# Minibinder variants against an SRPBCC family protein

Target, an SRPBCC family protein: MAVLNVHERWIPATPEQVGALIDALAGDDDPLWPYPAWPRMRFDQGLRVGSRGGHGPIGYTVAAYVPGQWVRFRFSAPRGFEGFHEFTVESDEPGSTVLRHVIAMRLHGTARFAWPLVFRWLHDTLIEDCLNRALHAFRPDDGDHRKMTAHVRMLRRLTSQTAARGEAAGGGAGISSGPGRG

Starting minibinder: MKAKEYEFEVRIGDDGVEIRLVDATAPVEEEFLRMLREGLREMKRENLPWVVVENEDSIVTIFYIDPERGLFVVTVTDRSGVPLAYAKLREV

The two are predicted to dock like this:
Amino acid sequence: MAVLNVHERWIPATPEQVGALIDALAGDDDPLWPYPAWPRMRFDQGLRVGSRGGHGPIGYTVAAYVPGQWVRFRFSAPRGFEGFHEFTVESDEPGSTVLRHVIAMRLHGTARFAWPLVFRWLHDTLIEDCLNRALHAFRPDDGDHRKMTAHVRMLRRLTSQTAARGEAAGGGAGISSGPGRG
Amino acid sequence: MKAKEYEFEVRIGDDGVEIRLVDATAPVEEEFLRMLREGLREMKRENLPWVVVENEDSIVTIFYIDPERGLFVVTVTDRSGVPLAYAKLREV
């Protein structure tokens, strides 16, 4: 069973600032991974290619690393997970950067049931917590800013195509522009 | 250290795959285009959400990240896992 699972968030920061979160992943003061609510992510040699680690019952190795831009982990546990997951940073527009997490894998044996019934729900919640931490790292602190932010968020949904649909992908304008064959 | 970056528009039809370069930070190698066409054809033929295409030197992974908008993301590594390239594709 082939799985592609995608989570993304538009962050009001530069690609360099967001990329620094990837570089700090699995470190002592990991700003991205939501410990202690979730098992800590750890690797025996940090984010070096070949390093082994994981979180909780999920094991993986570092398969690729481009500092500030991209880190890929290949699953080594549990049994039946064949593939990888990764964080990437992509420039969107000045002051806005996309942080994306992808799982691409094939599921074998009982994993074909364990993923949709259990692990997907846990994963989706965990990754959205990661993305929320990334977003909060670059927001003004709470208080008056948070109250205004919630109100502004509602207005942005009513007036903007991208803010309310950040989780689902970009707006529709580009889709309708494909060349027709007459 | 930055991987090469590309942006393409693609057309996937019964007669094959057409790829048009939109932007690049490095020259486009013909072997890369061959691997992209092979992977895109397989994805559409088998209705796969992602595919891996590899040769002796490199591994190309294609993700169909937004089927409604026709968007793909491509990552390229050498066989040891060293990142070589990143690409965005849009189906037209």

All structures and binding outcomes here came from computational prediction, and none was measured.

## 1. T61K

The first mutant put lysine in place of T61, on strand 4 of the binder, where the threonine rested against the target's F84. Predicted affinity fell relative to the starting design, which remained the baseline.

The mutant could not be placed reliably on the target, so K61 had no contacts to interpret. A short, uncharged side chain probably suited the aromatic surface of F84 better than a long, positive one, and the nearby target arginines R72 and R74 may have repelled the lysine.

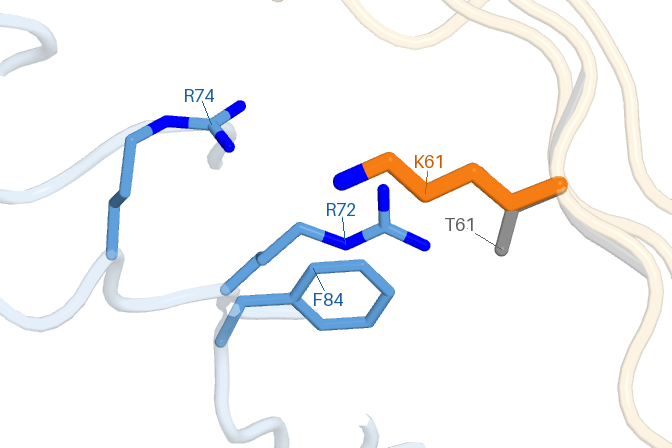
T61K laid onto the baseline pose, with the old side chain in gray, the new one in orange and target residues R72, R74 and F84 in blue. Here and below, any dashes link polar atoms that lie close in one sampled model; the text counts only contacts that most of the models share.

## 2. E68L

E68 lay in a binder loop and made no consistent contact with the target. Its replacement with leucine left predicted affinity essentially unchanged, and the baseline was kept.

L68 did not engage the target either. Trading a charge for a hydrocarbon presumably mattered little because neither side chain had a partner across the interface.

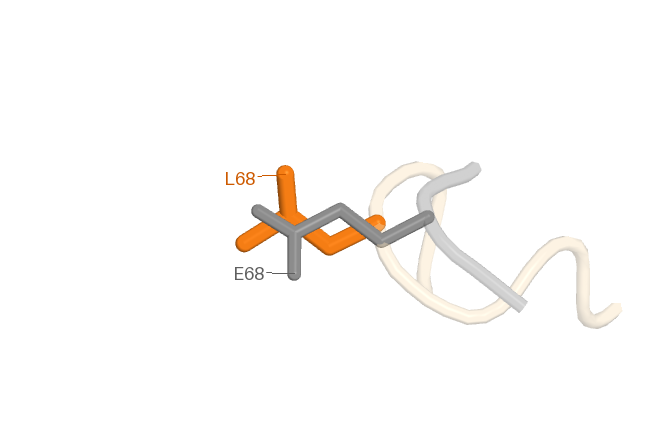
E68L, with no target residue near enough to be drawn.

## 3. W50Y

Tyrosine replaced the binder's W50, on strand 3. The tryptophan had hydrogen-bonded to the backbone of target residues V3 and M105 and lain against L4, A104, M105 and R106. This mutant underperformed the baseline in silico and was dropped.

No dependable binding arrangement emerged with Y50. Although tyrosine is also aromatic, its single ring covers less area than tryptophan's fused rings and carries its polar group in a different place. The site seemed to depend on the particular size and shape of the indole.

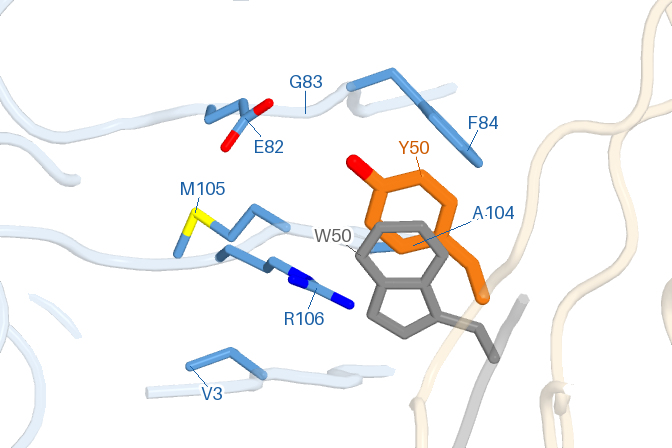
W50Y among target residues V3, F84, A104, M105 and R106.

## 4. K88H

On binder strand 6, K88 lay against the target's E90 and formed a salt bridge with it. Exchanging it for histidine was expected to reduce affinity, so the lysine stayed.

The modelled complex was too uncertain to assign contacts to H88. Histidine is shorter than lysine and mostly uncharged at neutral pH, so it probably lacked both the reach and the charge to pair with the glutamate.

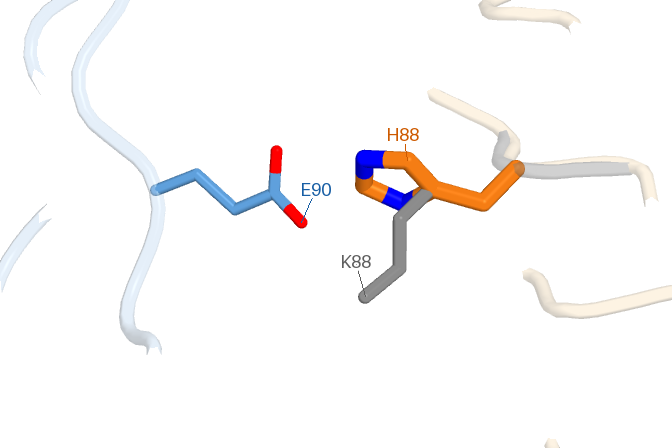
K88H superimposed on the baseline pose, beside the target's E90.

## 5. R11G

This replacement removed the side chain of R11, a residue on binder strand 1 with no lasting target contact. The result was neither a predicted gain nor a predicted loss, and the baseline stood.

G11 likewise had no regular partner on the target, suggesting that the position contributed little to the interface. Glycine often destabilizes strands, however, so a neutral binding prediction did not establish that the fold would be equally stable.

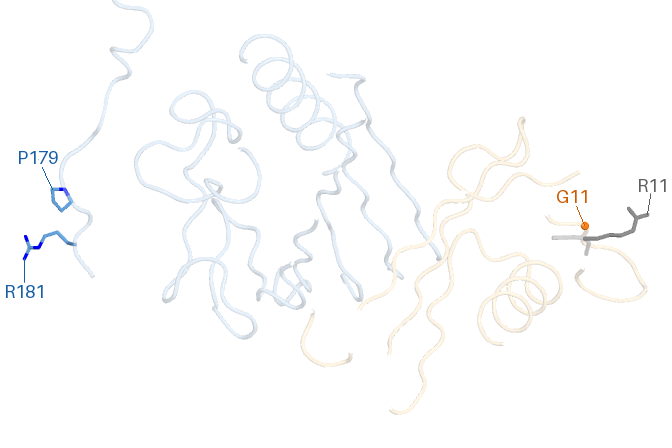
R11G with target residues P179 and R181.

## 6. I65Q

The binder's I65, which touched the target's V6 from strand 4, became glutamine. The change was expected to hurt binding and was not carried forward.

With Q65, the binder found no well-defined position on the target. Isoleucine and valine make a compact hydrophobic pair, whereas an amide is costly to shield from water unless it finds hydrogen bonds. Losing the branched aliphatic side chain, which also favors strand structure, was a plausible cause.

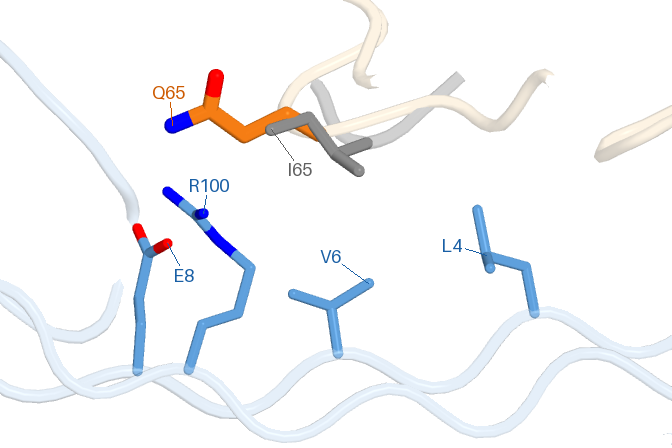
I65Q overlaid on the baseline pose, near target residues L4, V6, E8 and R100.

## 7. P83D

Aspartate took the place of P83, a binder loop residue that sat against the target's A64, V66 and W70. The outcome was a predicted loss, leaving the baseline as it was.

The prediction gave no trustworthy placement for this mutant. The target patch was largely nonpolar, and aspartate holds its negative charge close to the backbone, with little freedom to turn it toward water. The cost of pressing that charge against the patch may have explained the result.

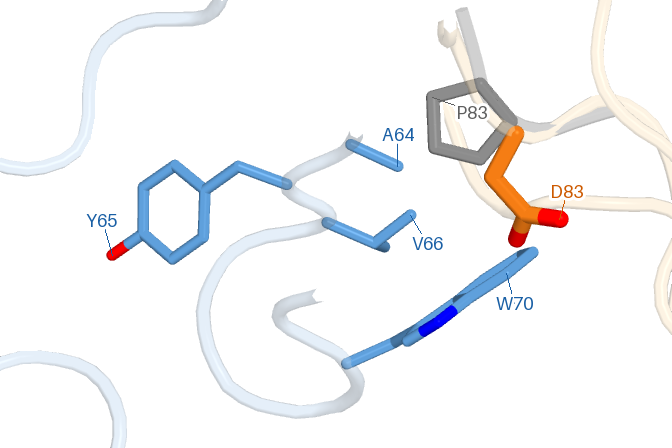
P83D set onto the baseline pose, with target residues A64, Y65, V66 and W70.

## 8. R69L

R69, in a binder loop, had no persistent contact with the target and was changed to leucine. Predicted affinity fell, and the arginine was retained.

The mutant lacked a reliable bound structure, and the contacts did not explain why. An indirect effect on the loop or on the binder's overall charge was possible but untested.

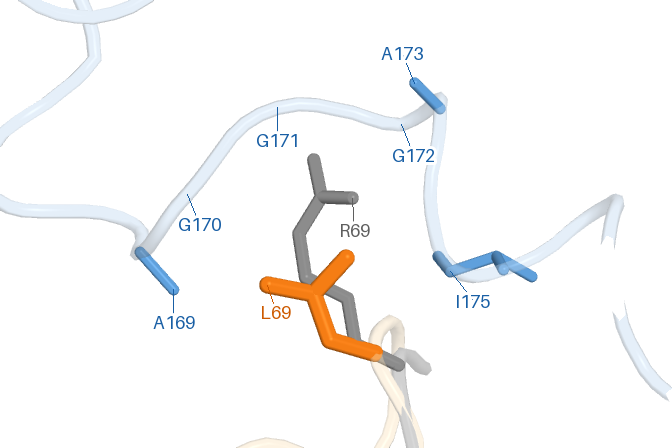
R69L laid over the baseline pose, near the target's A169 to A173 and I175.

## 9. V52E

Glutamate was substituted for V52, a residue on binder strand 3 that had no steady partner on the target. The mutant outperformed the starting design in silico and became the new baseline.

E52 formed a salt bridge with the target's R74, and the binder shifted its position. Binder residue I65 moved from the target's V6 to R100, while binder residue Y86 lost its hydrogen bond to R100. The new charge pair, made from a previously unused position, probably outweighed what was given up, although its effect could not be separated from that of the shift.

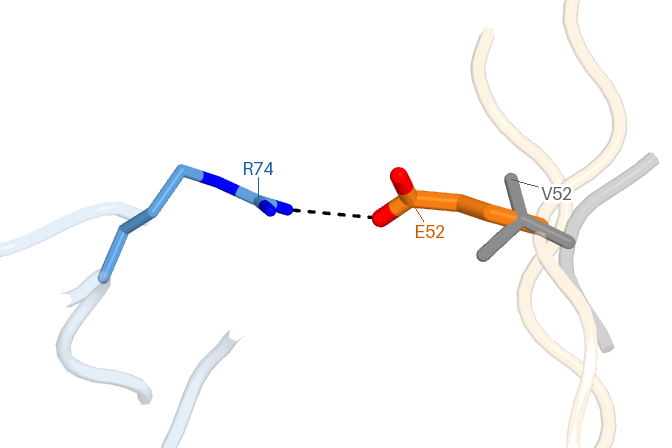
V52E next to the target's R74.

## 10. L48P

On the V52E baseline, proline replaced L48, a binder loop residue that only grazed the target's A2. A large predicted loss followed, and the replacement was discarded.

No convincing complex was obtained with P48, and so faint a contact hardly accounted for the size of the loss. Proline restricts the backbone and lacks an amide hydrogen. Placed directly before the binder's P49 and W50, it may have distorted the segment that presented them to the target.

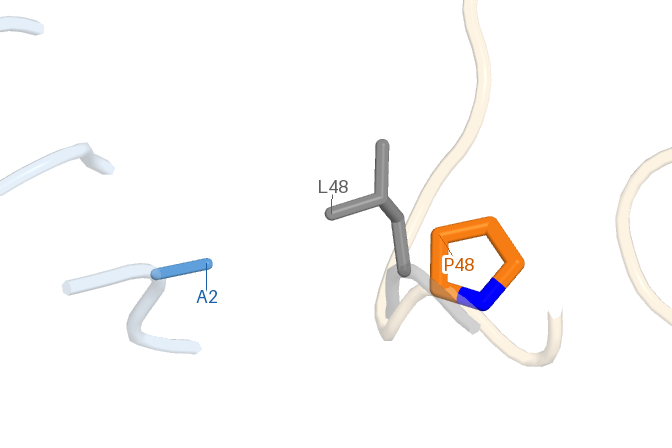
L48P beside the target's A2.

## 11. I65Y

The binder's I65, now leaning on the target's R100 from strand 4, was changed to tyrosine. This was expected to reduce affinity sharply, so the V52E baseline was kept.

The binding mode became too uncertain to show what Y65 touched. A bulky ring with a hydroxyl may have fitted poorly among the target's V6, E8 and R100. Together with I65Q, the result suggested a preference for a compact, nonpolar side chain here.

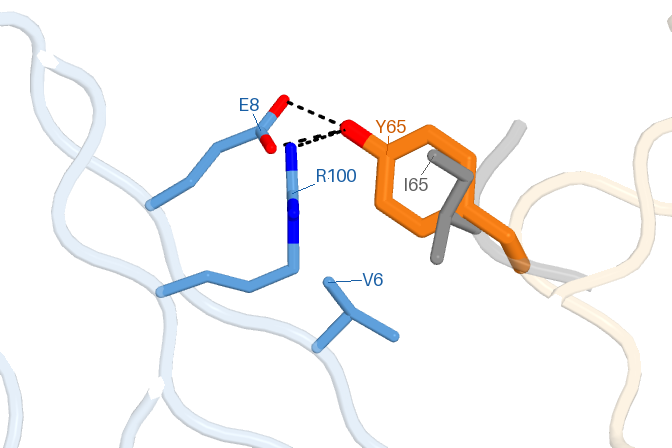
I65Y with target residues V6, E8 and R100.

## 12. W50M

Methionine replaced W50 on binder strand 3. In the baseline, the tryptophan hydrogen-bonded to the backbone of the target's V3 and M105 and made close contact with A104, M105 and R106. Predicted affinity fell steeply, and W50 was retained.

The M50 mutant settled into no clear position on the target. Methionine is hydrophobic, but its side chain offers neither a broad, rigid face nor a hydrogen-bond donor. Since tyrosine had also underperformed, neither hydrophobicity nor aromaticity alone appeared sufficient to stand in for the indole.

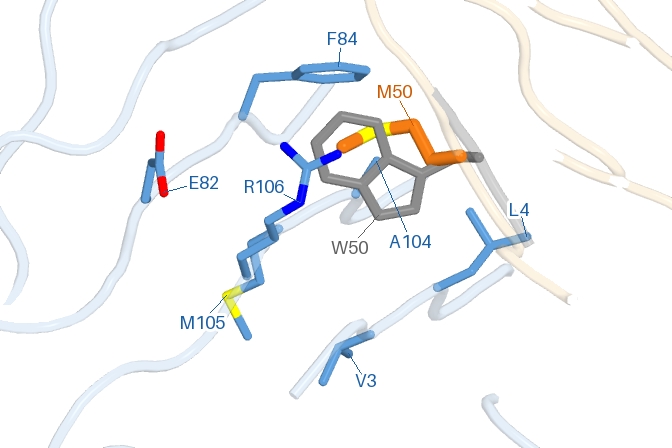
W50M superimposed on the baseline pose, among target residues V3, L4, A104, M105 and R106.

## 13. P83Q

The binder's loop residue P83, which in this baseline touched the target's V66 and W70, became glutamine. Predicted affinity rose greatly, making V52E/P83Q the baseline.

Q83 lay against the same two residues, and the binder shifted again, so the contacts alone did not explain the gain. Glutamine is neutral and longer than aspartate, and it could plausibly rest its methylene groups on the patch while leaving its amide in water. Removing proline may also have let the loop settle better. Aspartate, tried before V52E was present, would have offered similar backbone freedom, but perhaps at too high a cost in buried charge.

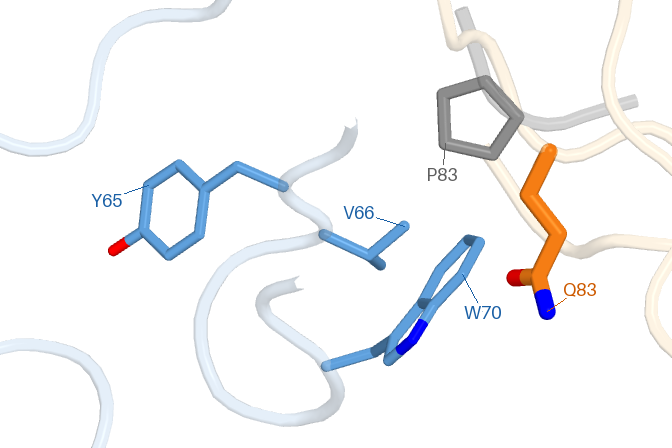
P83Q alongside target residues Y65, V66 and W70.

## 14. F63W

F63, on binder strand 4, nestled against the target's L4, F84 and V102. With tryptophan in its place, the mutant underperformed the baseline in silico by a wide margin and was set aside.

W63 could not be assigned contacts because the predicted complex was unreliable. The larger ring system probably overfilled this hydrophobic site. A strand gives a rigid side chain little room to retreat, so the extra bulk could have held neighboring parts of the two sheets apart.

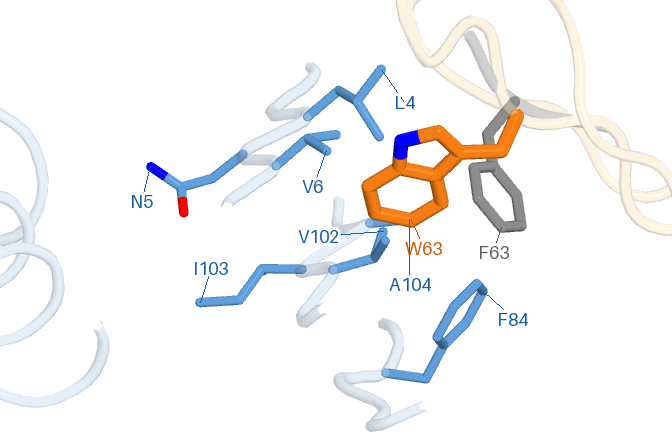
F63W overlaid on the baseline pose, with target residues L4, V6, F84, V102 and A104.

## 15. F63M

The same binder residue, F63, with its contacts to the target's L4, F84 and V102, was replaced by methionine. The change was expected to enhance affinity over V52E/P83Q and was kept.

M63 touched L4 and F84 but no longer V102, while the binder's W50 regained a contact with the target's L4 that it had made in the starting design. A slimmer, flexible side chain may have preserved the hydrophobic packing while allowing its neighbors to fit more closely. That reading also agreed with the predicted loss for the bulkier tryptophan.

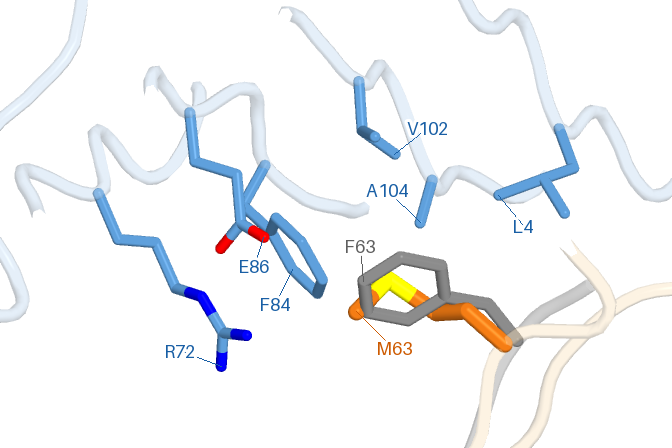
F63M among target residues L4, F84, V102 and A104.

## The resulting design

The best design in the series was V52E/P83Q/F63M, which far outperformed the starting design in silico and had a confidently predicted interface.

Final sequence: MKAKEYEFEVRIGDDGVEIRLVDATAPVEEEFLRMLREGLREMKRENLPWVEVENEDSIVTIMYIDPERGLFVVTVTDRSGVQLAYAKLREV

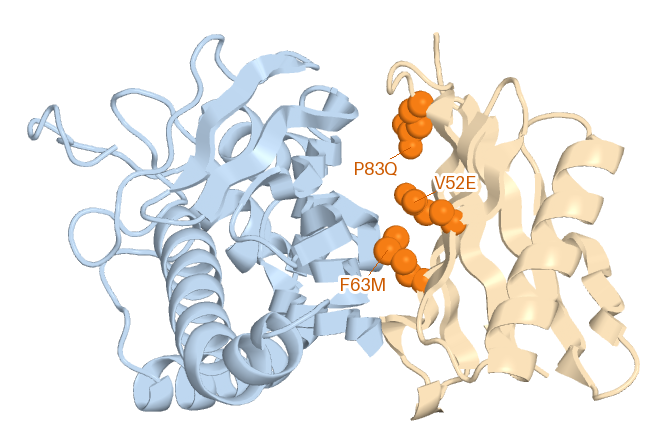
The whole final complex, with the target in pale blue, the binder in pale orange and the side chains of V52E/P83Q/F63M as orange spheres.

## What the predictions favored for this target

The predictions favored a binder that laid closely fitted hydrophobic side chains across the target's strands. Binder W50 appeared to be an anchor, hydrogen-bonding to the backbone of the target's V3 and M105 and covering L4, A104 and M105, while the adjacent binder P49 met the target's A2 and L4. Strand 4 did best with modest, uncharged side chains: T61 against the target's F84, M63 against L4 and F84, and I65, which in the final complex was back against V6.

Around that center, the preferred design paired charges, with binder E52 opposite the target's R74 and binder K88 opposite E90. The target's W70 was met by neutral polar binder residues, T75, T77 and Q83. Of these, T75 also hydrogen-bonded to the target's R72 and Q83 touched V66. The roles of binder P49, T75 and T77 rested on modelled contacts alone, since they were never varied.

On the binder, the predictions argued against tyrosine or methionine at 50, lysine at 61, tryptophan at 63, glutamine or tyrosine at 65, aspartate at 83 and histidine at 88. Positions with little or no target contact were not automatically free to change: R11G and E68L were tolerated, but L48P and R69L were expected to hurt. Overall, the predictions favored keeping the tryptophan and both salt bridges, and keeping extra bulk and charge away from the target's nonpolar patches.